# A helical minibinder for a DUF2116 family Zn-ribbon protein

Target, a DUF2116 family Zn-ribbon domain-containing protein (possibly one domain of it) from a Saprospiraceae bacterium: METDKRNCKVCDETIHGRRDKQFCSDHCRATYYNNLNSDITTFMRRINYTIRKNRSILCRLNPNGKARVHRMRLVDSGLNFDYYTNVYKTRNGKTYYFCYDQGYLELEDDFFALVVKENYVG

Starting design, a 64-residue minibinder: MEKLLSLLQKIFRFLDREEQKLMSYFAERGDKKAMSEVQDIFEPFQRIVYRLMKIVEKEIEAQQ

Predicted complex (target, then binder):
Amino acid sequence: METDKRNCKVCDETIHGRRDKQFCSDHCRATYYNNLNSDITTFMRRINYTIRKNRSILCRLNPNGKARVHRMRLVDSGLNFDYYTNVYKTRNGKTYYFCYDQGYLELEDDFFALVVKENYVG
Amino acid sequence: MEKLLSLLQKIFRFLDREEQKLMSYFAERGDKKAMSEVQDIFEPFQRIVYRLMKIVEKEIEAQQ
């Protein structure tokens, strides 16, 4: 039963049949969804790798659990400011960003306070 | 003013490199107290240079 001329999303061949049919075959439908799932998994792994790399950078720059570094040092070390595990906002308006147990807080003059989360309660 | 900004940028980068050398030296020896002291000594110098850079940058922008 043909209603409209449509092309398969995977092989780009003409689809025949019901209006809601999006693939020419079960093979093409399975290929599409398998590729989509693989892409999502790869993306998640990249994010986790980035956050782990961030933690390693912060840990190296903060050997004693409290340090202050300029933004340039973080950038040159390869820190990616777009990815972190959590954010903590204090009542005084300070915002801490954490990559697992290693965190940072922006100060004046593009300096950052590096901190370590001592207790993982919760 | 642009020549002064270039010099300040070089000084800022020089301070950063020298701090990193000392940090690496003491890190290799496991001397975390010395590492913290190095960071505490270098921060105010870098901050002073950075603030001067900002003053000069603002003046350059004002001349546009």
């Amino acid at each position: 039963m043909e209603t409209d001329k449509r092309n398969c999303k995977v092989c780009d061949e003409t689809i025949h049949g019901r209006r809601d049919k999006q693939f020419c075959s079960d093979h093409c439908r399975a290929t599409y969804y398998n590729n989509l799932n693989s892409d999502i998994t790869t993306f998640m792994r990249r994010i986790n790798y980035t956050i782990r790399k961030n933690r390693s950078i912060l840990c190296r720059l903060n050997p004693n659990g409290k340090a202050r570094v300029h933004r340039m040092r973080l950038v040159d070390s390869g820190l990616n400011f777009d990815y972190y595990t959590n954010v903590y906002k204090t009542r005084n308006g300070k915002t801490y960003y954490f990559c697992y147990d290693q965190g940072y807080l922006e100060l004046e003059d593009d300096f950052f306070a590096l901190v370590v989360k001592e207790n993982y309660v919760g | 003013m642009e020549k002064l900004l270039s010099l300040l940028q070089k000084i800022f980068r020089f301070l950063d490199r020298e701090e990193q050398k000392l940090m690496s030296y003491f890190a290799e020896r496991g001397d975390k107290k010395a590492m913290s002291e190095v960071q505490d000594i270098f921060e105010p110098f870098q901050r002073i240079v950075y603030r001067l850079m900002k003053i000069v940058e603002k003046e350059i922008e004002a001349q546009q």

The site ran from a target loop holding P63, N64 and K66, along the R68–H70 strand, to helical M72 and R73. Beside these lay an acidic turn, E108–D110, followed by F111. The binder met this surface with two helices. Below, residues belong to the binder unless marked as the target's.

Every structure and binding outcome here came from computation, and none was measured.

## Helix 2 and its surroundings

Step 1 made the mutations L52M and E57K, at helix 2 positions with no steady hold on the target. The pair was predicted to be about neutral for affinity. Neither new side chain engaged the target either, which probably explained why even a charge reversal mattered little. The starting design remained the current lead.

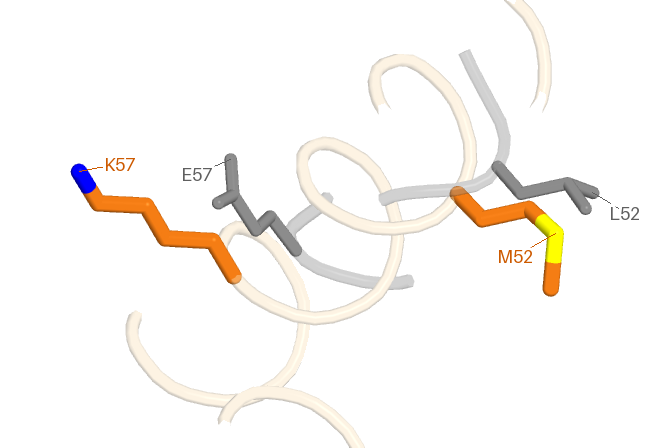
L52M and E57K, with old side chains gray and new ones orange; target residues, blue in these close-ups, are too distant to appear here. These views use one predicted model apiece and draw its polar contacts as dashes; the description keeps to bonds found in a majority of the models.

Step 2 combined E19H and Q46M. E19, on helix 1, had no steady contact, and Q46, on helix 2, only grazed target F111. By the model's reckoning, the variant was a much stronger binder, and it became the current lead. M46 rested against target F111, while H19 brushed target R68. Elsewhere, A27 reached target P63, M35 reached target N64, and S36 hydrogen-bonded to target K66. K32 and Q39 gave up hydrogen bonds to target N64 and L61, and D16 no longer sat close to the like-charged target D76. Methionine's flexible, nonpolar chain plausibly suited the phenyl ring better than an amide had, although neither mutation was tested alone.

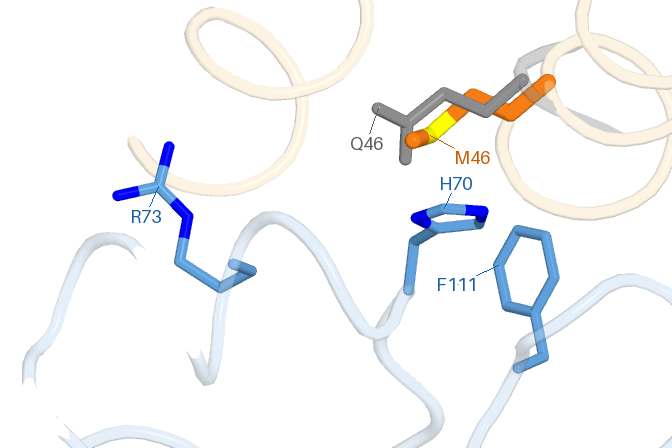
Q46M with target H70, R73 and F111.

Step 3 introduced S36D and E37I on helix 2. S36 had hydrogen-bonded to target K66, whereas E37 had no regular partner. The pair likely favored complex formation, and both mutations were carried into the current lead. D36 formed a salt bridge with target K66, and I37 stayed out of contact. Turning a neutral hydrogen bond into a charge pair was the likelier source of the gain, though a contribution from I37 could not be excluded.

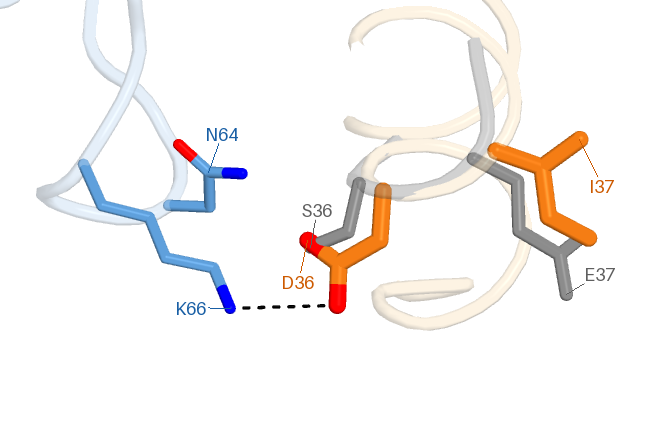
S36D and E37I with target N64 and K66.

## The target's charged patches

Step 4 paired A27L with R47E. A27, on helix 1, had leaned on target P63. R47, on helix 2, had lain against target D109 and F111, with a salt bridge to D109 and a hydrogen bond to the target's E108 backbone. Under this variant, interaction with the target was predicted to be strongly disfavored. The model found no reliable placement for the binder. A glutamate facing the acidic turn would probably be repelled, and leucine may also have crowded the proline.

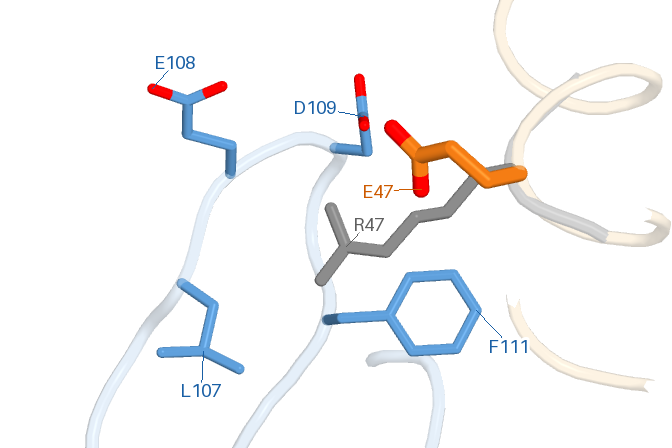
R47E laid onto the earlier design's pose, with target L107, E108, D109 and F111.

Step 5 tested D16W and Q39E. D16, on helix 1, had touched target M72 and formed a salt bridge with target R73. Q39, on helix 2, had lain along target R68 and hydrogen-bonded to its backbone. The modelled interaction lost a great deal of strength against the current lead, and no trustworthy pose emerged. Tryptophan removed a charge pair and added bulk, while glutamate lacked the amide's hydrogen-bond donor. Either could have been responsible.

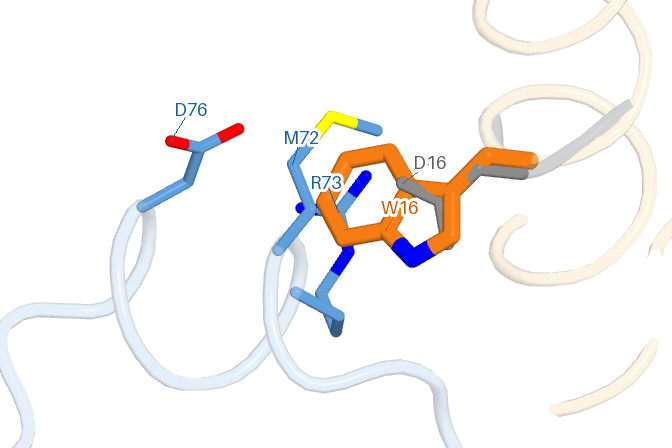
D16W laid onto the earlier design's pose, with target M72, R73 and D76.

Step 6 made F12Q and E43Q. F12, on helix 1, had nestled against target H70 and M72. E43, on helix 2, had contacted target F111 and paired with the charge of target R68. The mutations seemed to diminish predicted affinity sharply, leaving the binder's position uncertain. Glutamine could supply neither a broad nonpolar face at position 12 nor a negative charge at 43, so both changes may have hurt.

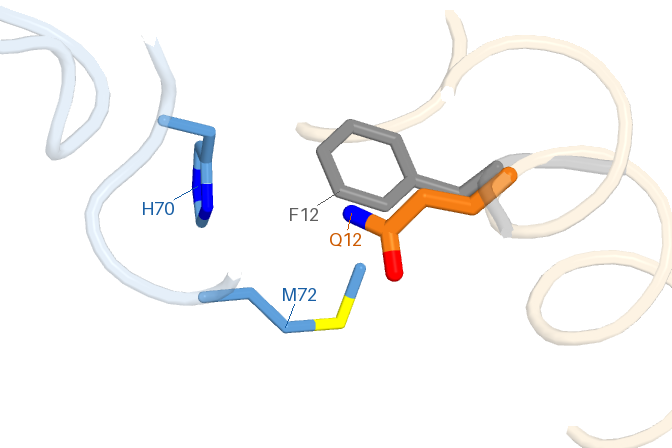
F12Q laid onto the earlier design's pose, with target H70 and M72.

## Around target M72 and R68

Step 7 brought in R13W and E59A. R13, on helix 1, had rested on target M72, and E59 had made no steady contact. The substitutions greatly reduced predicted affinity. W13 still touched target M72, although D16 no longer did, and A59 remained unengaged. The bulky ring may have disturbed the fit around the methionine, but the contacts did not account for so large a drop.

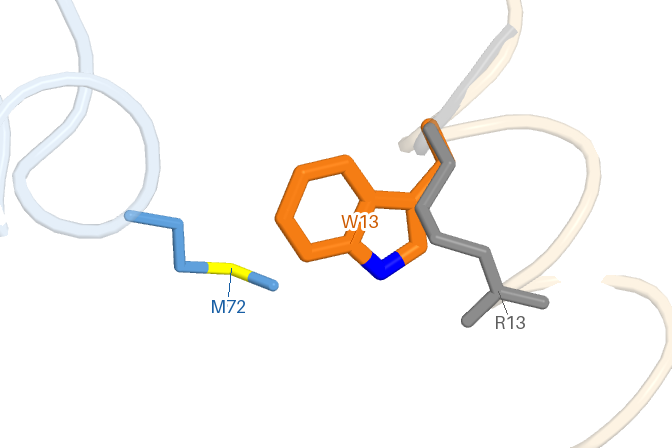
R13W with target M72.

Step 8 combined F12L and D36F. F12 had spanned target H70 and M72, and D36 had held the salt bridge to target K66. The model judged the variant a weaker binder than the current lead. L12 kept target M72 but no longer reached H70, and F36 lay against target N64 and K66 with no charge to offer. D16 also came near target D76 again. Nonpolar contact apparently preserved the complex without fully replacing what had been removed.

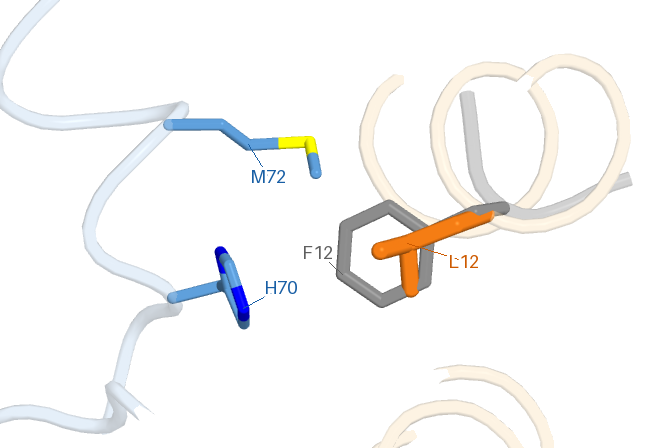
F12L with target H70 and M72.

Step 9 tried Q39W and E43I. Both original residues had engaged target R68, Q39 through its backbone and E43 through its charge, and E43 had also touched target F111. In the prediction, the pair heavily disfavored complex formation. W39 lay on target K66 and A67, and I43 kept only target F111. R47 gained a salt bridge to target E108, but A27 and M35 left target P63, and D16 left target M72. Giving up these polar links to target R68 probably loosened the wider interface.

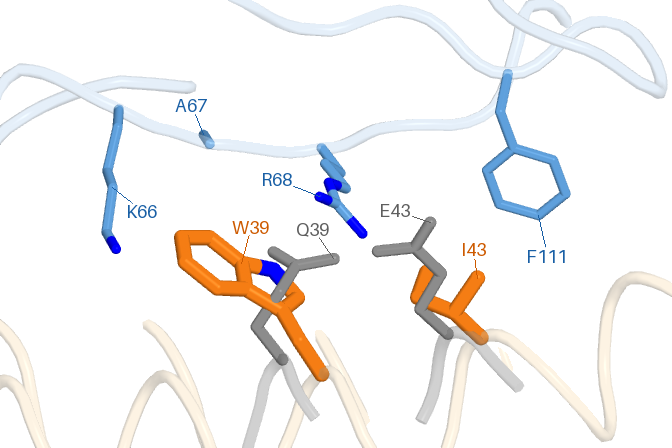
Q39W and E43I with target K66, A67, R68 and F111.

## Position 50 and its target neighbors

Step 10 joined D16W with Y50Q. D16 had engaged target M72 and R73. Y50, on helix 2, had lain across target H70, D109 and D110, hydrogen-bonding to D110. Interaction with the target was computed to be much less favorable. The binder adopted a different pose, with W16 against target F43, M44 and I47, and Q50 touching target I40 and hydrogen-bonding to its backbone. These contacts more likely reflected a lost hold on the original site than a useful alternative.

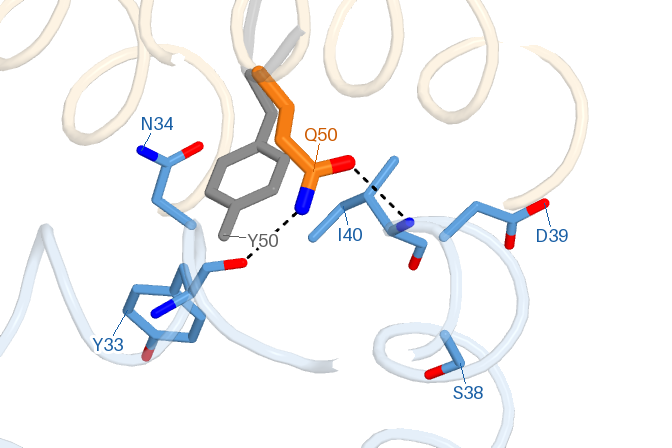
Y50Q, with the old binder laid onto the new pose, beside target Y33, N34, S38, D39 and I40.

Step 11 made D36G and Y50N. D36 had paired with target K66, and Y50 had bridged target H70 and the acidic turn. The predicted interaction was far weaker than the current lead's. G36 made no steady contact, while N50 hydrogen-bonded to target H70 and the backbone of target D109. K54 found a salt bridge to target D110 and K32 touched target N64, but A27 and M35 lost target P63, and D16 lost target M72 and neared target D76. The new polar bonds seemingly could not make up for the missing ring and charge pair, and glycine may also have destabilized the helix.

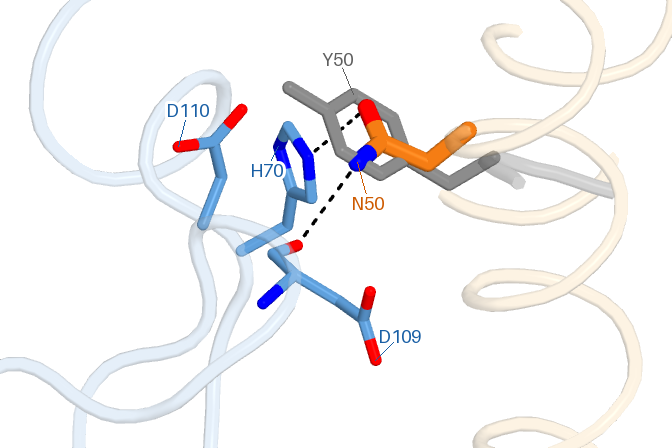
Y50N with target H70, D109 and D110.

Step 12 introduced F12Y and Y50L. The original rings had both touched target H70, with F12 also on target M72 and Y50 on target D109 and D110. The mutations appeared to cut modelled affinity severely, and no dependable pose was found. Leucine could not reproduce the hydrogen bond to target D110, and the added hydroxyl at position 12 may have been hard to accommodate. Their separate effects remained unknown.

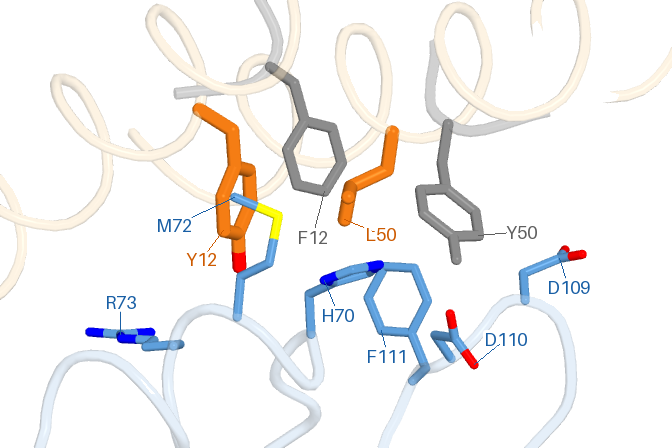
Y50L and F12Y with target H70, M72, R73, D109, D110 and F111.

## Position 12 and target H70

Step 13 tested F12Q with R13G. Both original residues had pressed against target M72, and F12 had also met target H70. The substitutions brought a large fall in predicted affinity, and the model could not settle where the binder belonged. They probably stripped much of the nonpolar cover from the methionine, including that supplied by arginine's long hydrocarbon stem.

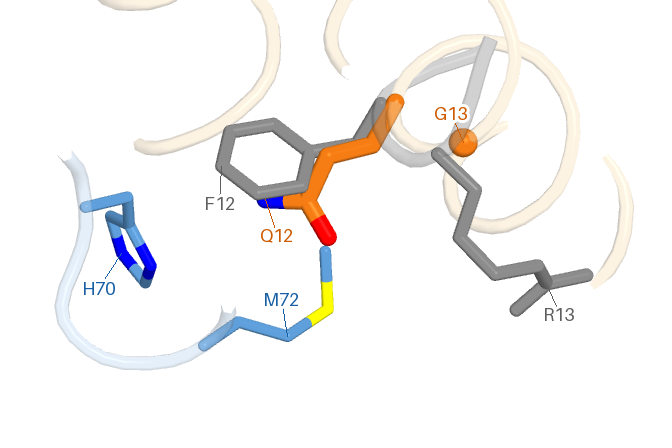
F12Q and R13G laid onto the earlier design's pose, with target H70 and M72.

Step 14 paired F12H with R47H. F12 had covered target H70 and M72, and R47 had gripped target E108, D109 and F111. By the model's estimate, this was a far weaker binder, with no convincing docked arrangement. Histidine is smaller and more polar than phenylalanine, and shorter than arginine and mostly uncharged, so it may have been a poor substitute at both positions.

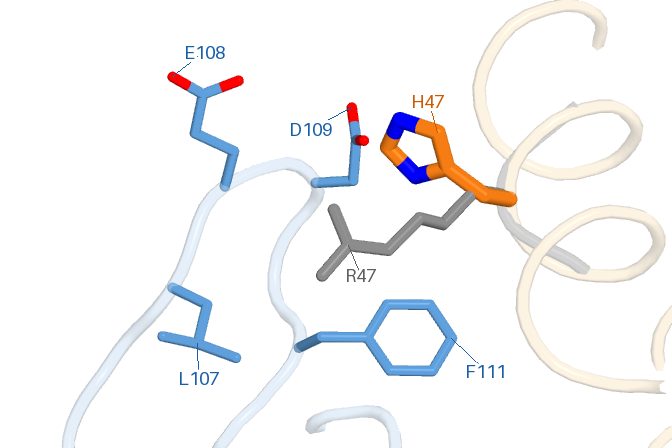
R47H laid onto the earlier design's pose, with target L107, E108, D109 and F111.

Step 15 combined F12W and E43A. F12 had sat on target H70 and M72, and E43 on target R68 and F111. The pair likely disfavored complex formation, though by less than most earlier losses. W12 retained both target partners, but the pose shifted and A43 touched target D109 instead. H19 reached target F111, and Q20 and M23 engaged target R68, while R13 and D16 left target M72 and A27 left target P63. The larger ring or the missing salt bridge could have driven the shift, and the new contacts may have partly compensated.

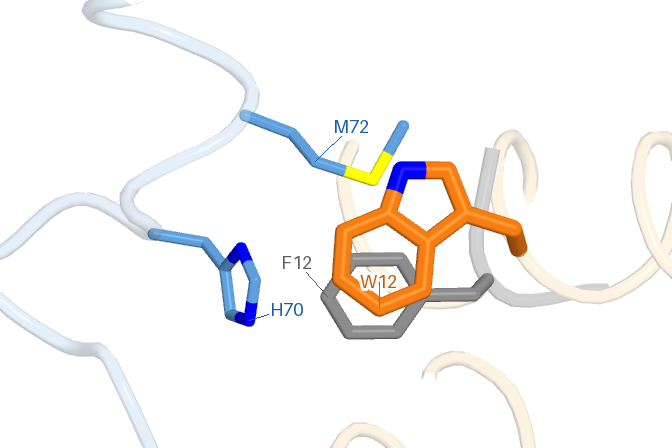
F12W with target H70 and M72.

## Along helix 1

Step 16 made S24N on helix 1 and P44K on helix 2, where neither original residue had a lasting target contact. Interaction with the target was predicted to be essentially unaffected, and the current lead was kept. N24 and K44 made no steady contacts either. Replacing a proline within a helix often stabilizes it, but no benefit showed here.

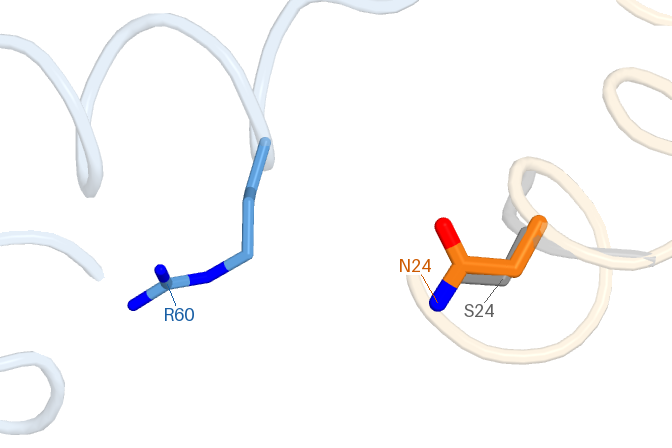
S24N with target R60.

Step 17 tried R17D and M23T on helix 1. R17 had only skimmed target R73, and M23 had lightly touched target N64. The modelled interaction kept about the strength of the current lead, which stayed in place. D17 formed a salt bridge with target R73, and T23 brushed target P63. The new charge pair may have added little because D16 already served that arginine, or M23T may have offset it.

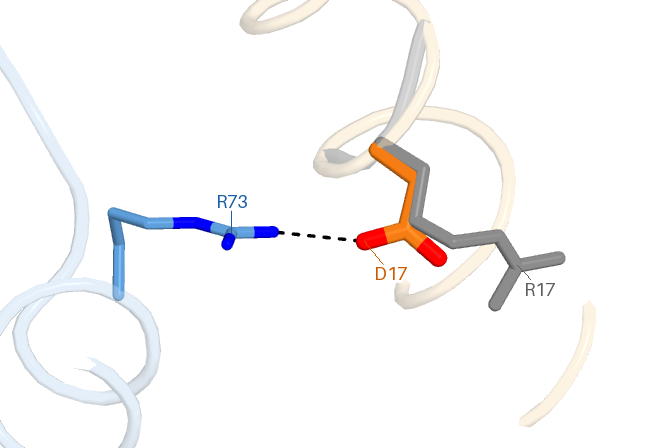
R17D with target R73.

## The interface as a whole

The best design came from step 3 and carried E19H, Q46M, S36D and E37I. It was predicted to bind far better than the starting design, with a confidently modelled interface.

Final design: MEKLLSLLQKIFRFLDREHQKLMSYFAERGDKKAMDIVQDIFEPFMRIVYRLMKIVEKEIEAQQ

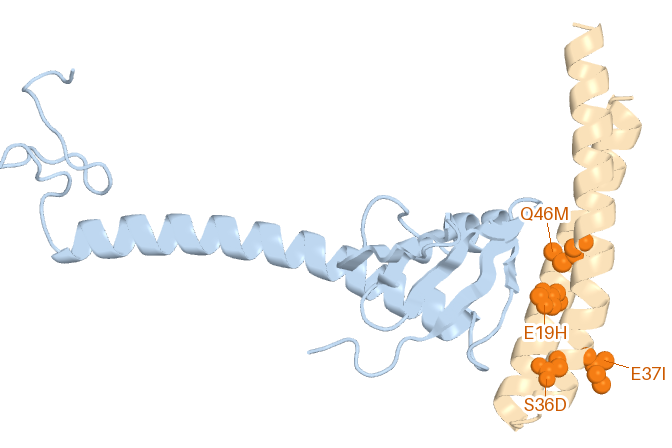
The final complex, with the target pale blue, the binder pale orange and side chains that differ from the start as orange spheres.

Because mutations came in pairs, the preferences at individual positions were inferences. The predictions favored nonpolar cover for the target's exposed rings and methionine: F12 on target H70 and M72, backed by the stem of R13; M46 on target F111; and A27 and M35 on target P63. They favored tyrosine at position 50, where a ring could meet target H70 while its hydroxyl reached target D110.

They also favored matching the target's charges. Acidic D16 faced target R73, D36 faced target K66, and D40 and E43 faced target R68, whose backbone bonded to Q39. Basic R47 and R51 paired with target D109.

The predictions argued against acid at position 47, tryptophan at 13, 16 or 39, and loss of charge at 16, 36, 43 or 47. Every variant that replaced F12 or Y50 fared worse, even with another aromatic residue at 12. The changes tried at 17, 23, 24, 44, 52 and 57 made little predicted difference, leaving those as the likeliest places to vary the binder.